# Designing a minibinder for DNA polymerase III subunit chi

A tryptophan on a helix offers its broad ring to any binder approaching this site on DNA polymerase III subunit chi from Rhodobacterales. The target's nearby loops add a phenylalanine, several prolines and charges of both signs. An 87-residue minibinder faces them with four strands and adjoining loops.

Target sequence: MSELWFYHLTRSRLEQVLPMLIERALAQGWRVALRAPDAQSVARMDDLLWAAHPPERFLPHGVEGGADAELQPILIGTGDLRANRPDYLVAIGGATITPEDCAGLTRAVLVFDGRDEASVTHARTHWRSFAEAGLRLQYWSQASGAWKMEREHPQPSTKD

Starting binder sequence: MDFGLELIEDKDGELLIAGFLDATEEEIEDFEEFLEELEEEHPNSEFSLERLNKKKSKDPDKERVQLIGKVDKDDSPYEEIEEYLEQ

Backbone model:
């Protein structure tokens, strides 16, 4: 059941979208791995999640290598991020996901900034690689003003 | 607000109490003692309190502490912790 969803940010900033994605995952009982590309991005996301307004935005989390990593509902880091037995991997800020990273997960998500040409190229490279690896893919955008699934792979059967 | 507290159930039915408090050294020590007594009353519950070494700019005597603990679905001390922190 490995799948990868792509969230194309155009109308929202990462700081607005990430808490919503995580909150929805927690509501489903999922443990979350949050992968950032470097230590500075990890620190920014750690601060973002601690800045949540009680009760609407308290998102309990730890950073990779912490004493209670295995218990954390959300684990942030740059590495493999398996200590909390995640169901859901969210890659942000240009972090890379491989098909092997998706093993055993319910879903992985790559959130990318549509305003940054390098980020768009990075996402397209992942799409191509993962399609070749046989994962199920969905592409979501805000072009219409709301989040909408615009494309999936493989394409659904028209014979229903 | 001085604290946050959540009871979280994962898809496999495992329950977790997760929280934070912004507290002075004395408040942290008192809470640790309370948690120790709570673990005696709830033997399937196990709590950890970790200081994040983040000083609050508005109150330099307080620091943020993270609470995390595995709890039993049939014997959860969630309400006892909530009542303690609301005092």
């Amino acid at each position: 059941m490995s799948e990868l969803w792509f969230y194309h940010l155009t109308r929202s900033r990462l700081e607005q979208v990430l808490p919503m994605l995580i909150e929805r995952a927690l509501a489903q009982g999922w443990r979350v791995a949050l992968r950032a590309p470097d230590a500075q991005s990890v620190a920014r996301m750690d601060d973002l999640l601690w800045a949540a307004h009680p009760p609407e935005r308290f998102l309990p989390h730890g950073v990779e290598g912490g004493a209670d990593a295995e218990l954390q509902p959300i684990l942030i880091g740059t590495g493999d991020l398996r200590a909390n037995r995640p169901d859901y991997l969210v890659a942000i800020g240009g972090a890379t996901i491989t098909p092997e990273d998706c093993a055993g997960l319910t879903r992985a998500v790559l959130v990318f900034d549509g305003r940054d040409e390098a980020s768009v190229t990075h996402a397209r490279t992942h799409w191509r690689s993962f399609a070749e690896a046989g994962l199920r893919l969905q592409y979501w955008s805000q072009a219409s003003g709301a989040w909408k699934m615009e494309r999936e792979h493989p394409q659904p059967s028209t014979k229903d | 607000m001085d604290f946050g507290l959540e009871l979280i159930e994962d898809k496999d039915g495992e329950l977790l109490i997760a929280g934070f408090l912004d507290a002075t050294e004395e408040e942290i020590e008192d809470f640790e003692e309370f948690l120790e007594e709570l673990e005696e009353e709830h033997p399937n519950s196990e709590f950890s309190l970790e200081r994040l070494n983040k000083k609050k700019s508005k109150d330099p005597d307080k620091e943020r502490v993270q609470l995390i603990g595995k709890v039993d679905k049939d014997d959860s001390p969630y309400e006892e912790i909530e009542e303690y922190l609301e005092q």

All structures and binding changes described here are computed predictions, not observations.

Each mutant is built from the best design so far, called the reference, and compared with it. Substitutions carry forward only where stated. Target residues are labelled as such, and all others belong to the binder.

## The strands facing target Trp50 and Phe58

Q: My colleague expects the mutant with p.Leu5Arg, p.Leu16Ile and p.Phe20Arg to bind more poorly than the starting reference. Do you agree?

A: Yes, predicted binding is weaker. Arg20 lies against target Trp50 and Phe58, as Phe20 does, and adds a hydrogen bond to the tryptophan's backbone. Ile16 loses the leucine's packing on target Pro73, and Arg5 finds no lasting partner. Placing a charge where an aromatic ring sits may be costly, but the three effects cannot be separated.

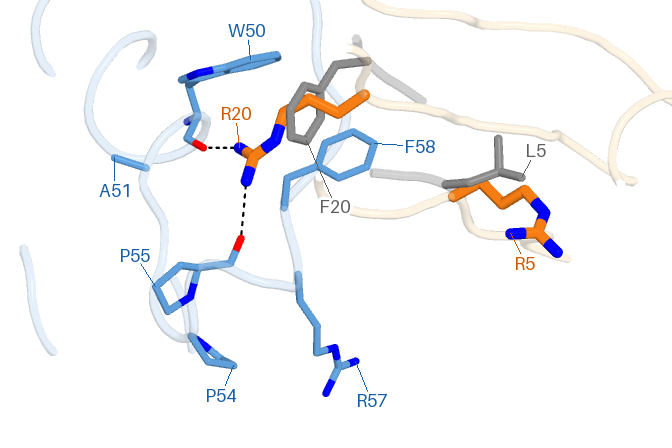
Close-up of p.Phe20Arg and p.Leu5Arg near target Trp50, Pro55 and Phe58, with old side chains gray, new ones orange and target residues blue. Only one of the repeated predictions is pictured each time, with dashes for its possible hydrogen bonds; the discussion ignores those that don't recur across predictions.

Q: Are p.Glu6Tyr, p.Glu9Gln and p.Phe20Tyr together likely to harm binding?

A: Yes, they are predicted to be harmful. Tyr6 adds a hydrogen bond to the backbone of target Phe58 and reaches target Pro60, while Gln9 and Tyr20 keep their predecessors' contacts. However, Ile8 leaves target Pro60 and Leu16 leaves target Pro73, so the new ring may be displacing useful packing.

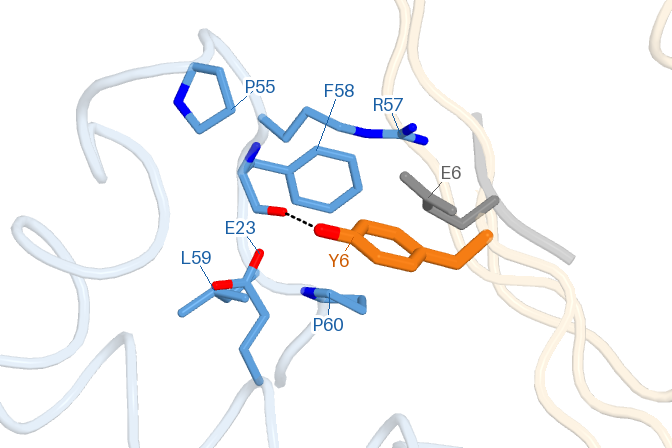
The p.Glu6Tyr substitution beside target Phe58 and Pro60.

Q: True or false: the mutant with p.Glu9Arg, p.Ala18Gln and p.Gln66Glu is predicted to outperform the reference.

A: False, it is predicted to fall far short. No reliable bound arrangement emerges, so its contacts are unknown. In the reference, Ala18 rests on target Pro60, while Gln66 touches target Trp50 and hydrogen-bonds to target Gln72 and the backbone of target His61. Crowding the first spot or charging the second could be responsible.

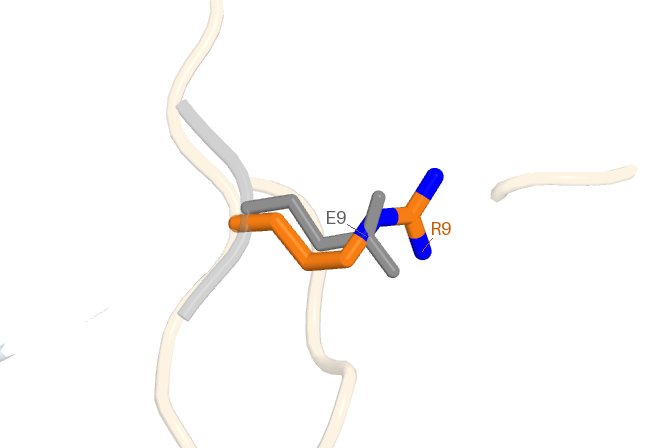
The p.Glu9Arg substitution laid onto the earlier design's pose, with no target residue near enough to draw.

## The charged rim at target Asp68 and Arg31

Q: How does the mutant with p.Glu50Asn and p.Lys56His fare against the reference?

A: It fares better in predicted binding and becomes the reference, keeping both substitutions. Glu50 holds a negative charge near target Asp68, whereas neutral Asn50 hydrogen-bonds to that aspartate and touches target Ala67. Binder position 56 has no stable contact before or after. Relief of repulsion is thus the likelier cause, though neither substitution is tested alone.

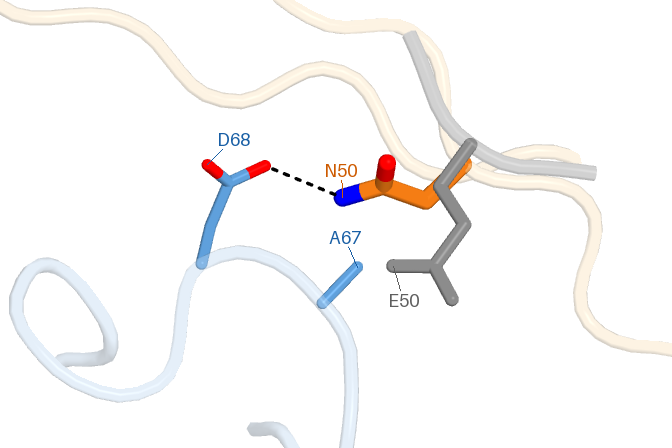
The p.Glu50Asn substitution beside target Ala67 and Asp68.

Q: Is my colleague right to expect poorer binding with p.Glu6Arg and p.Glu14Leu?

A: No, predicted binding is comparable. Arg6 gains a salt bridge to target Glu23 and a hydrogen bond to the backbone of target Phe58. Leu14 gives up the glutamate's salt bridges to target Arg31 and Arg85. The binder also shifts, which obscures what each substitution contributes.

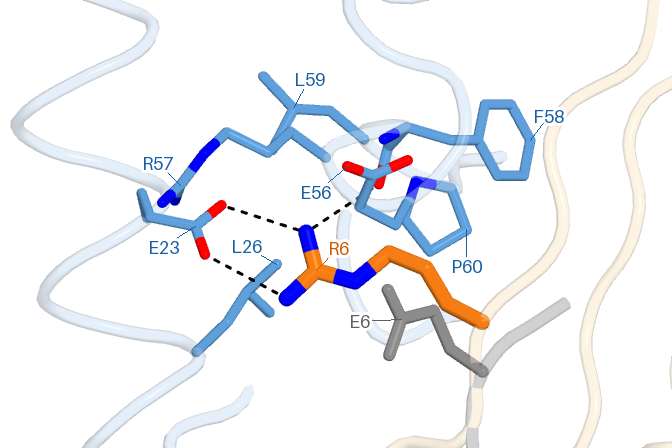
The p.Glu6Arg substitution among target Glu23, Glu56 and Phe58.

Q: Is p.Glu14Asp likely to hurt binding?

A: No, it is predicted to be neutral. The shorter acid no longer bridges to target Arg31 and Arg85. Those salt bridges apparently add little, as is common for charge pairs that compete with water.

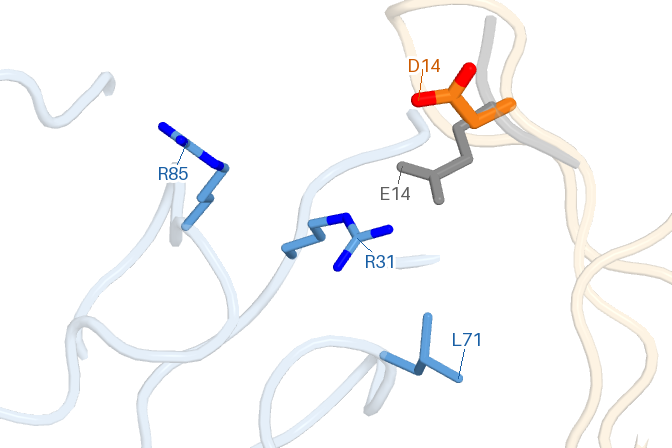
The p.Glu14Asp substitution with target Arg31, Leu71 and Arg85.

## The first strand and the target's Phe58 loop

Q: True or false: the p.Glu6Lys mutant is expected to bind better than the reference.

A: True, it is predicted to do so, and Lys6 joins the reference. It keeps the packing on target Phe58, hydrogen-bonds to that residue's backbone and also lies against target Arg57. Lysine can donate a hydrogen bond where glutamate cannot, which may help. The Tyr6 and Arg6 mutants make such a bond without improving, but both carry other substitutions.

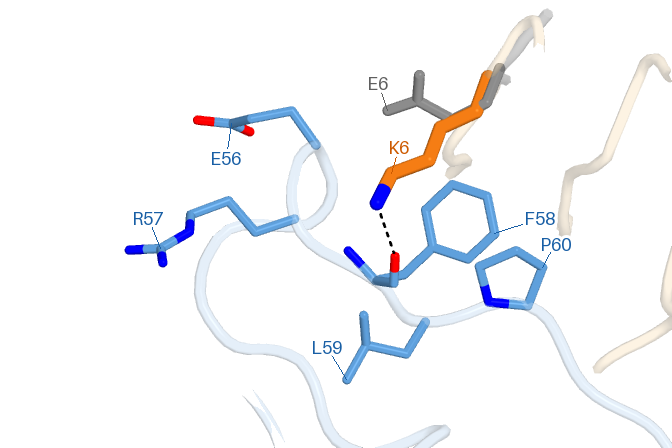
The p.Glu6Lys substitution beside target Arg57 and Phe58.

Q: How does p.Gly4Val fare?

A: About equally with the reference, by prediction. Valine packs against target Pro55 and Phe58, which glycine only grazes. Meanwhile Lys6 loses target Arg57 and Leu16 loses target Leu71, so gains and losses may cancel.

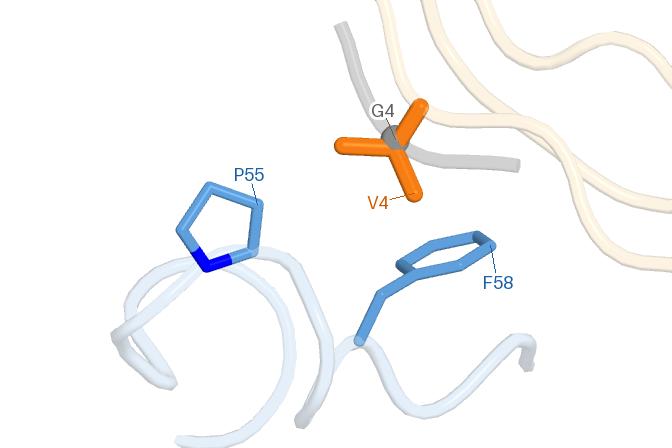
The p.Gly4Val substitution beside target Pro55 and Phe58.

## Around target Trp50

Q: A colleague expects p.Phe20Gln, p.Asn50Tyr and p.Leu52His together to weaken binding. What is your opinion?

A: Modelled binding is comparable to the reference's. Gln20 keeps the phenylalanine's contact with target Phe58 but loses target Pro55. Tyr50 preserves the hydrogen bond to target Asp68 and reaches target Trp50, and His52 adds a bond to target Asp47. Lys54 loses its salt bridge to target Asp46, and the overall exchange seems even.

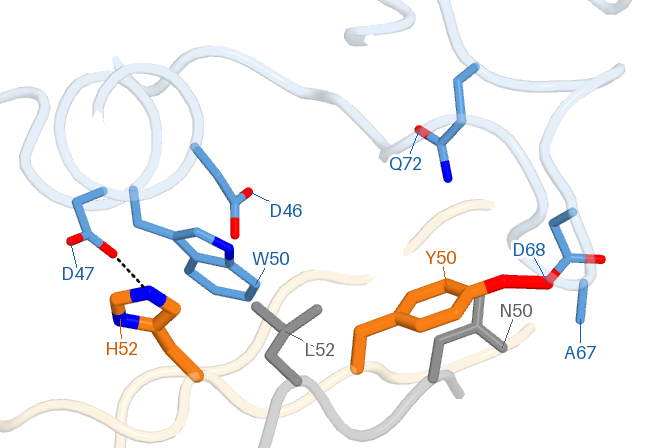
The p.Asn50Tyr and p.Leu52His substitutions near target Asp47, Trp50 and Asp68.

Q: Is combining p.Arg64Ile with p.Ile68Ser likely to be harmful?

A: Yes, the prediction is weaker binding. Arg64 hydrogen-bonds to the backbone of target Trp50, a residue that Ile64 scarcely reaches. Ile68 lies against target Asp68, Leu71 and Gln72, while the smaller Ser68 packs only on the leucine, although it hydrogen-bonds to the glutamine. Either loss could matter.

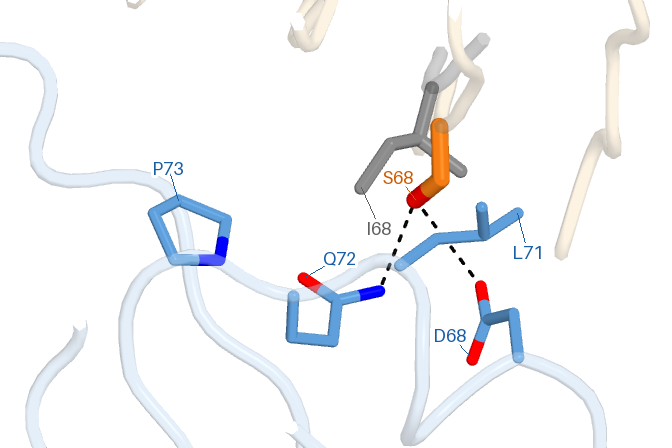
The p.Ile68Ser substitution among target Asp68, Leu71 and Gln72.

Q: True or false: p.Ile8Phe, p.Phe20His and p.Arg64Lys together are predicted to outperform the reference.

A: True, predicted binding improves, and all three enter the reference. Where Ile8 packs only on target Pro73, Phe8 also covers target Leu26, Gly29 and Arg31. His20 keeps a ring against target Pro55 and Phe58, touches target Trp50 and hydrogen-bonds to the proline's backbone. Lys64 trades the arginine's backbone bond for packing on target Trp50. Broader coverage and a ring able to hydrogen-bond are both plausible contributors.

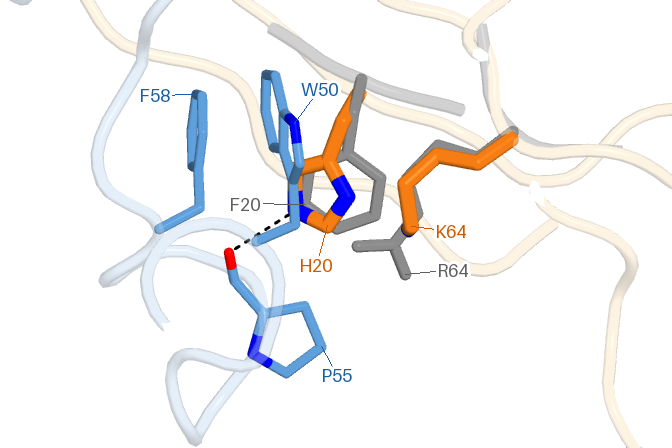
The p.Phe20His and p.Arg64Lys substitutions beside target Trp50, Pro55 and Phe58.

## From target Arg31 across to Pro60 and His61

Q: Could you describe how p.Gly4Asn with p.Asp10Ser fares against the reference?

A: It fares worse in predicted binding. Ser10 replaces the aspartate's salt bridge and packing on target Arg31 with a hydrogen bond. Asn4 settles on target Phe58, while His20 loses its hold on target Pro55. The cost could arise at either place.

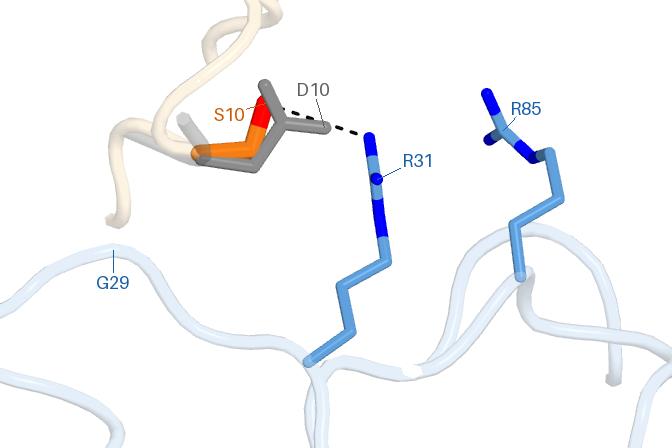
The p.Asp10Ser substitution near target Gly29, Arg31 and Arg85.

Q: Is it true, as my colleague thinks, that p.Glu14Phe with p.Gln66Lys lowers predicted binding?

A: Yes, and the predicted drop is large. Lys66 stays on target Trp50 but loses the glutamine's hydrogen bonds to target His61 and Gln72. Phe14 loses the glutamate's salt bridges, and the binder shifts. Since earlier mutants shed those bridges without penalty, suspicion falls mainly on Lys66.

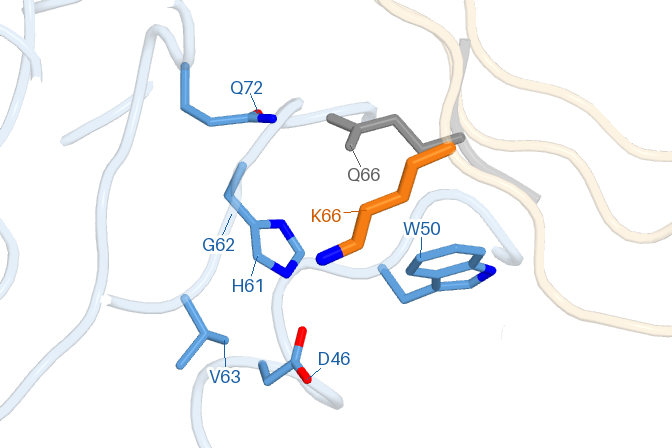
The p.Gln66Lys substitution among target Trp50, His61 and Gln72.

Q: Is p.Ala18Asp likely to damage binding?

A: Yes, it is predicted to be harmful. Asp18 keeps the alanine's contacts with target Phe58 and Pro60 and even adds target Pro73. These nonpolar partners probably cannot repay the cost of stripping water from a charged group. His20 also loses its bond to the backbone of target Pro55.

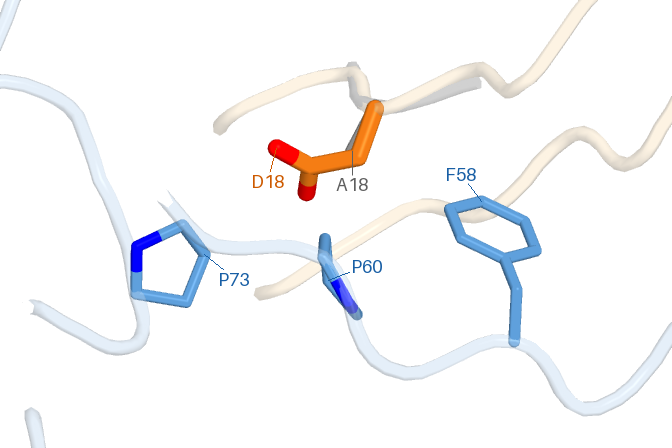
The p.Ala18Asp substitution among target Phe58, Pro60 and Pro73.

Q: True or false: p.Asp10Glu is expected to beat the reference.

A: False, it is predicted to underperform. Glu10 retains the salt bridge to target Arg31 but no longer packs against it, and Phe8 loses target Gly29 and Arg31. With charge unchanged, the extra length seems to disturb the local fit.

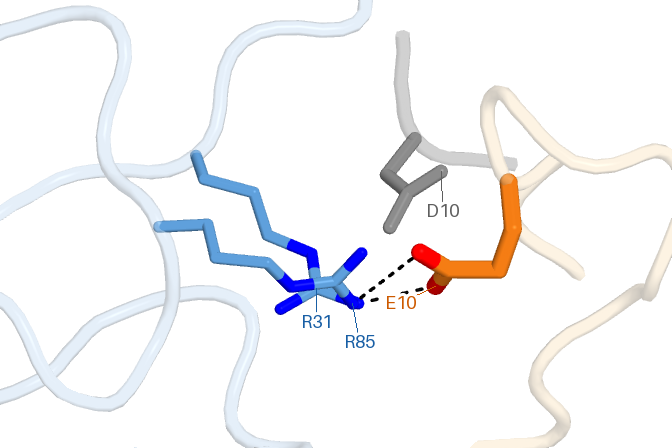
The p.Asp10Glu substitution near target Arg31 and Arg85, with the old binder laid onto the new pose.

Q: Briefly, how does p.Phe8Asn compare with the reference?

A: It is predicted to fare worse. The small polar Asn8 merely brushes target Leu26 and Pro73 and gives up target Gly29 and Arg31. As a lone substitution, it supports the inference that the ring's broad packing matters.

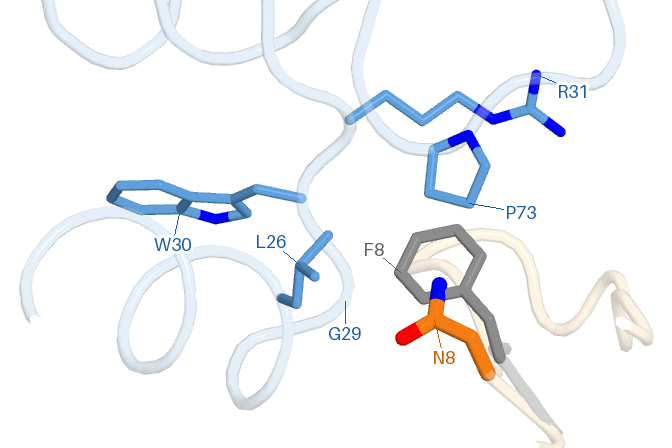
The p.Phe8Asn substitution near target Leu26, Gly29, Arg31 and Pro73.

Q: My colleague expects poorer binding from p.Leu5Gln, p.Glu9Asn and p.Ala18Val together. Is that so?

A: Yes, predicted binding is far poorer. Binder positions 5 and 9 have little or no target contact either way. Val18 keeps target Pro60 but exchanges target Phe58 for target Pro73, the binder moves, and Phe8 loses target Gly29 and Arg31. Branched valine may be too bulky here, though the other substitutions could also unsettle the first strand.

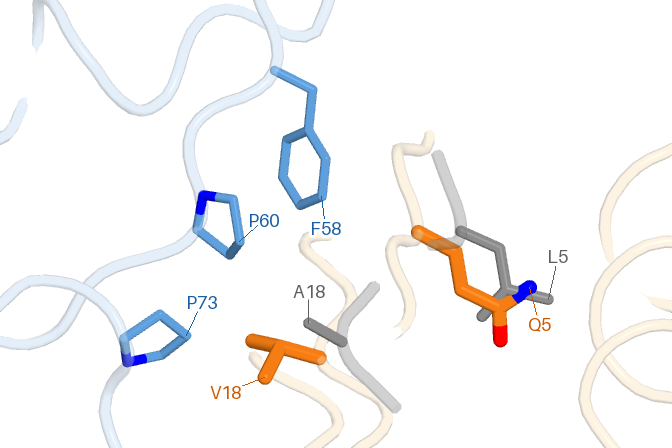
The p.Ala18Val and p.Leu5Gln substitutions near target Phe58, Pro60 and Pro73.

Q: Are p.Phe8Ile and p.Gln66Asn together likely to harm binding?

A: Yes, the predicted harm is large. Ile8 only skims target Pro60 and Pro73, in place of the ring's wide contact. The shorter Asn66 still bonds to the backbone of target His61 but loses target Trp50 and Gln72. Both side chains appear to lack the necessary reach.

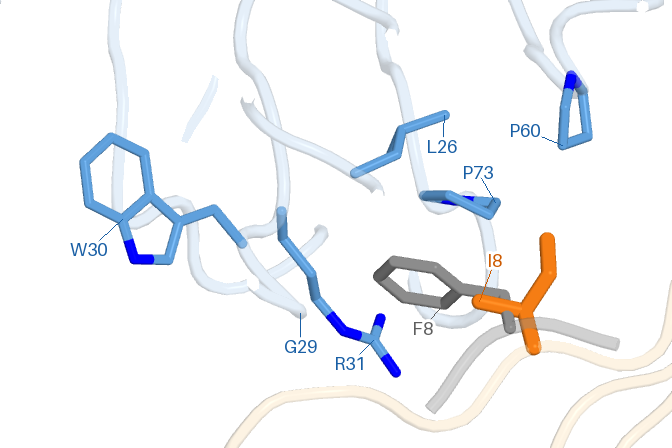
The p.Phe8Ile substitution near target Leu26, Arg31, Pro60 and Pro73.

## The whole interface

The best design carries p.Glu6Lys, p.Ile8Phe, p.Phe20His, p.Glu50Asn, p.Lys56His and p.Arg64Lys. It is predicted to bind far better than the starting design, and its interface is modelled with confidence.

Final binder sequence: MDFGLKLFEDKDGELLIAGHLDATEEEIEDFEEFLEELEEEHPNSEFSLNRLNKKHSKDPDKEKVQLIGKVDKDDSPYEEIEEYLEQ

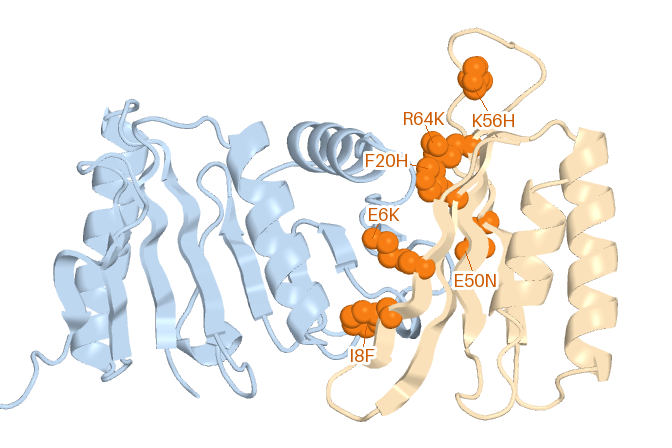
The final complex, with the target pale blue, the binder pale orange and side chains that differ from the start as orange spheres.

The predictions favor a binder with an aromatic ring at position 8, spanning target Leu26, Gly29, Arg31 and Pro73, and a small, uncharged alanine at 18 over target Phe58 and Pro60. They also favor Gln66, which links target Trp50, His61 and Gln72. Every mutant replacing it does far worse, although each has other substitutions too.

Around this center, the predictions prefer lysine to glutamate at binder position 6, and aspartate to glutamate at 10. A neutral hydrogen-bonding residue at 50 appears to suit target Asp68. His20 and Lys64 against target Trp50, and Ile68 against target Leu71, are supported only by combined substitutions. The salt bridges of Glu14 seem dispensable.

The predictions argue against an acid facing target Asp68, charge or bulk at binder position 18, and a smaller side chain at 8. An added contact is no assurance of better predicted binding, especially when it buries a charge or loosens a neighbor's packing.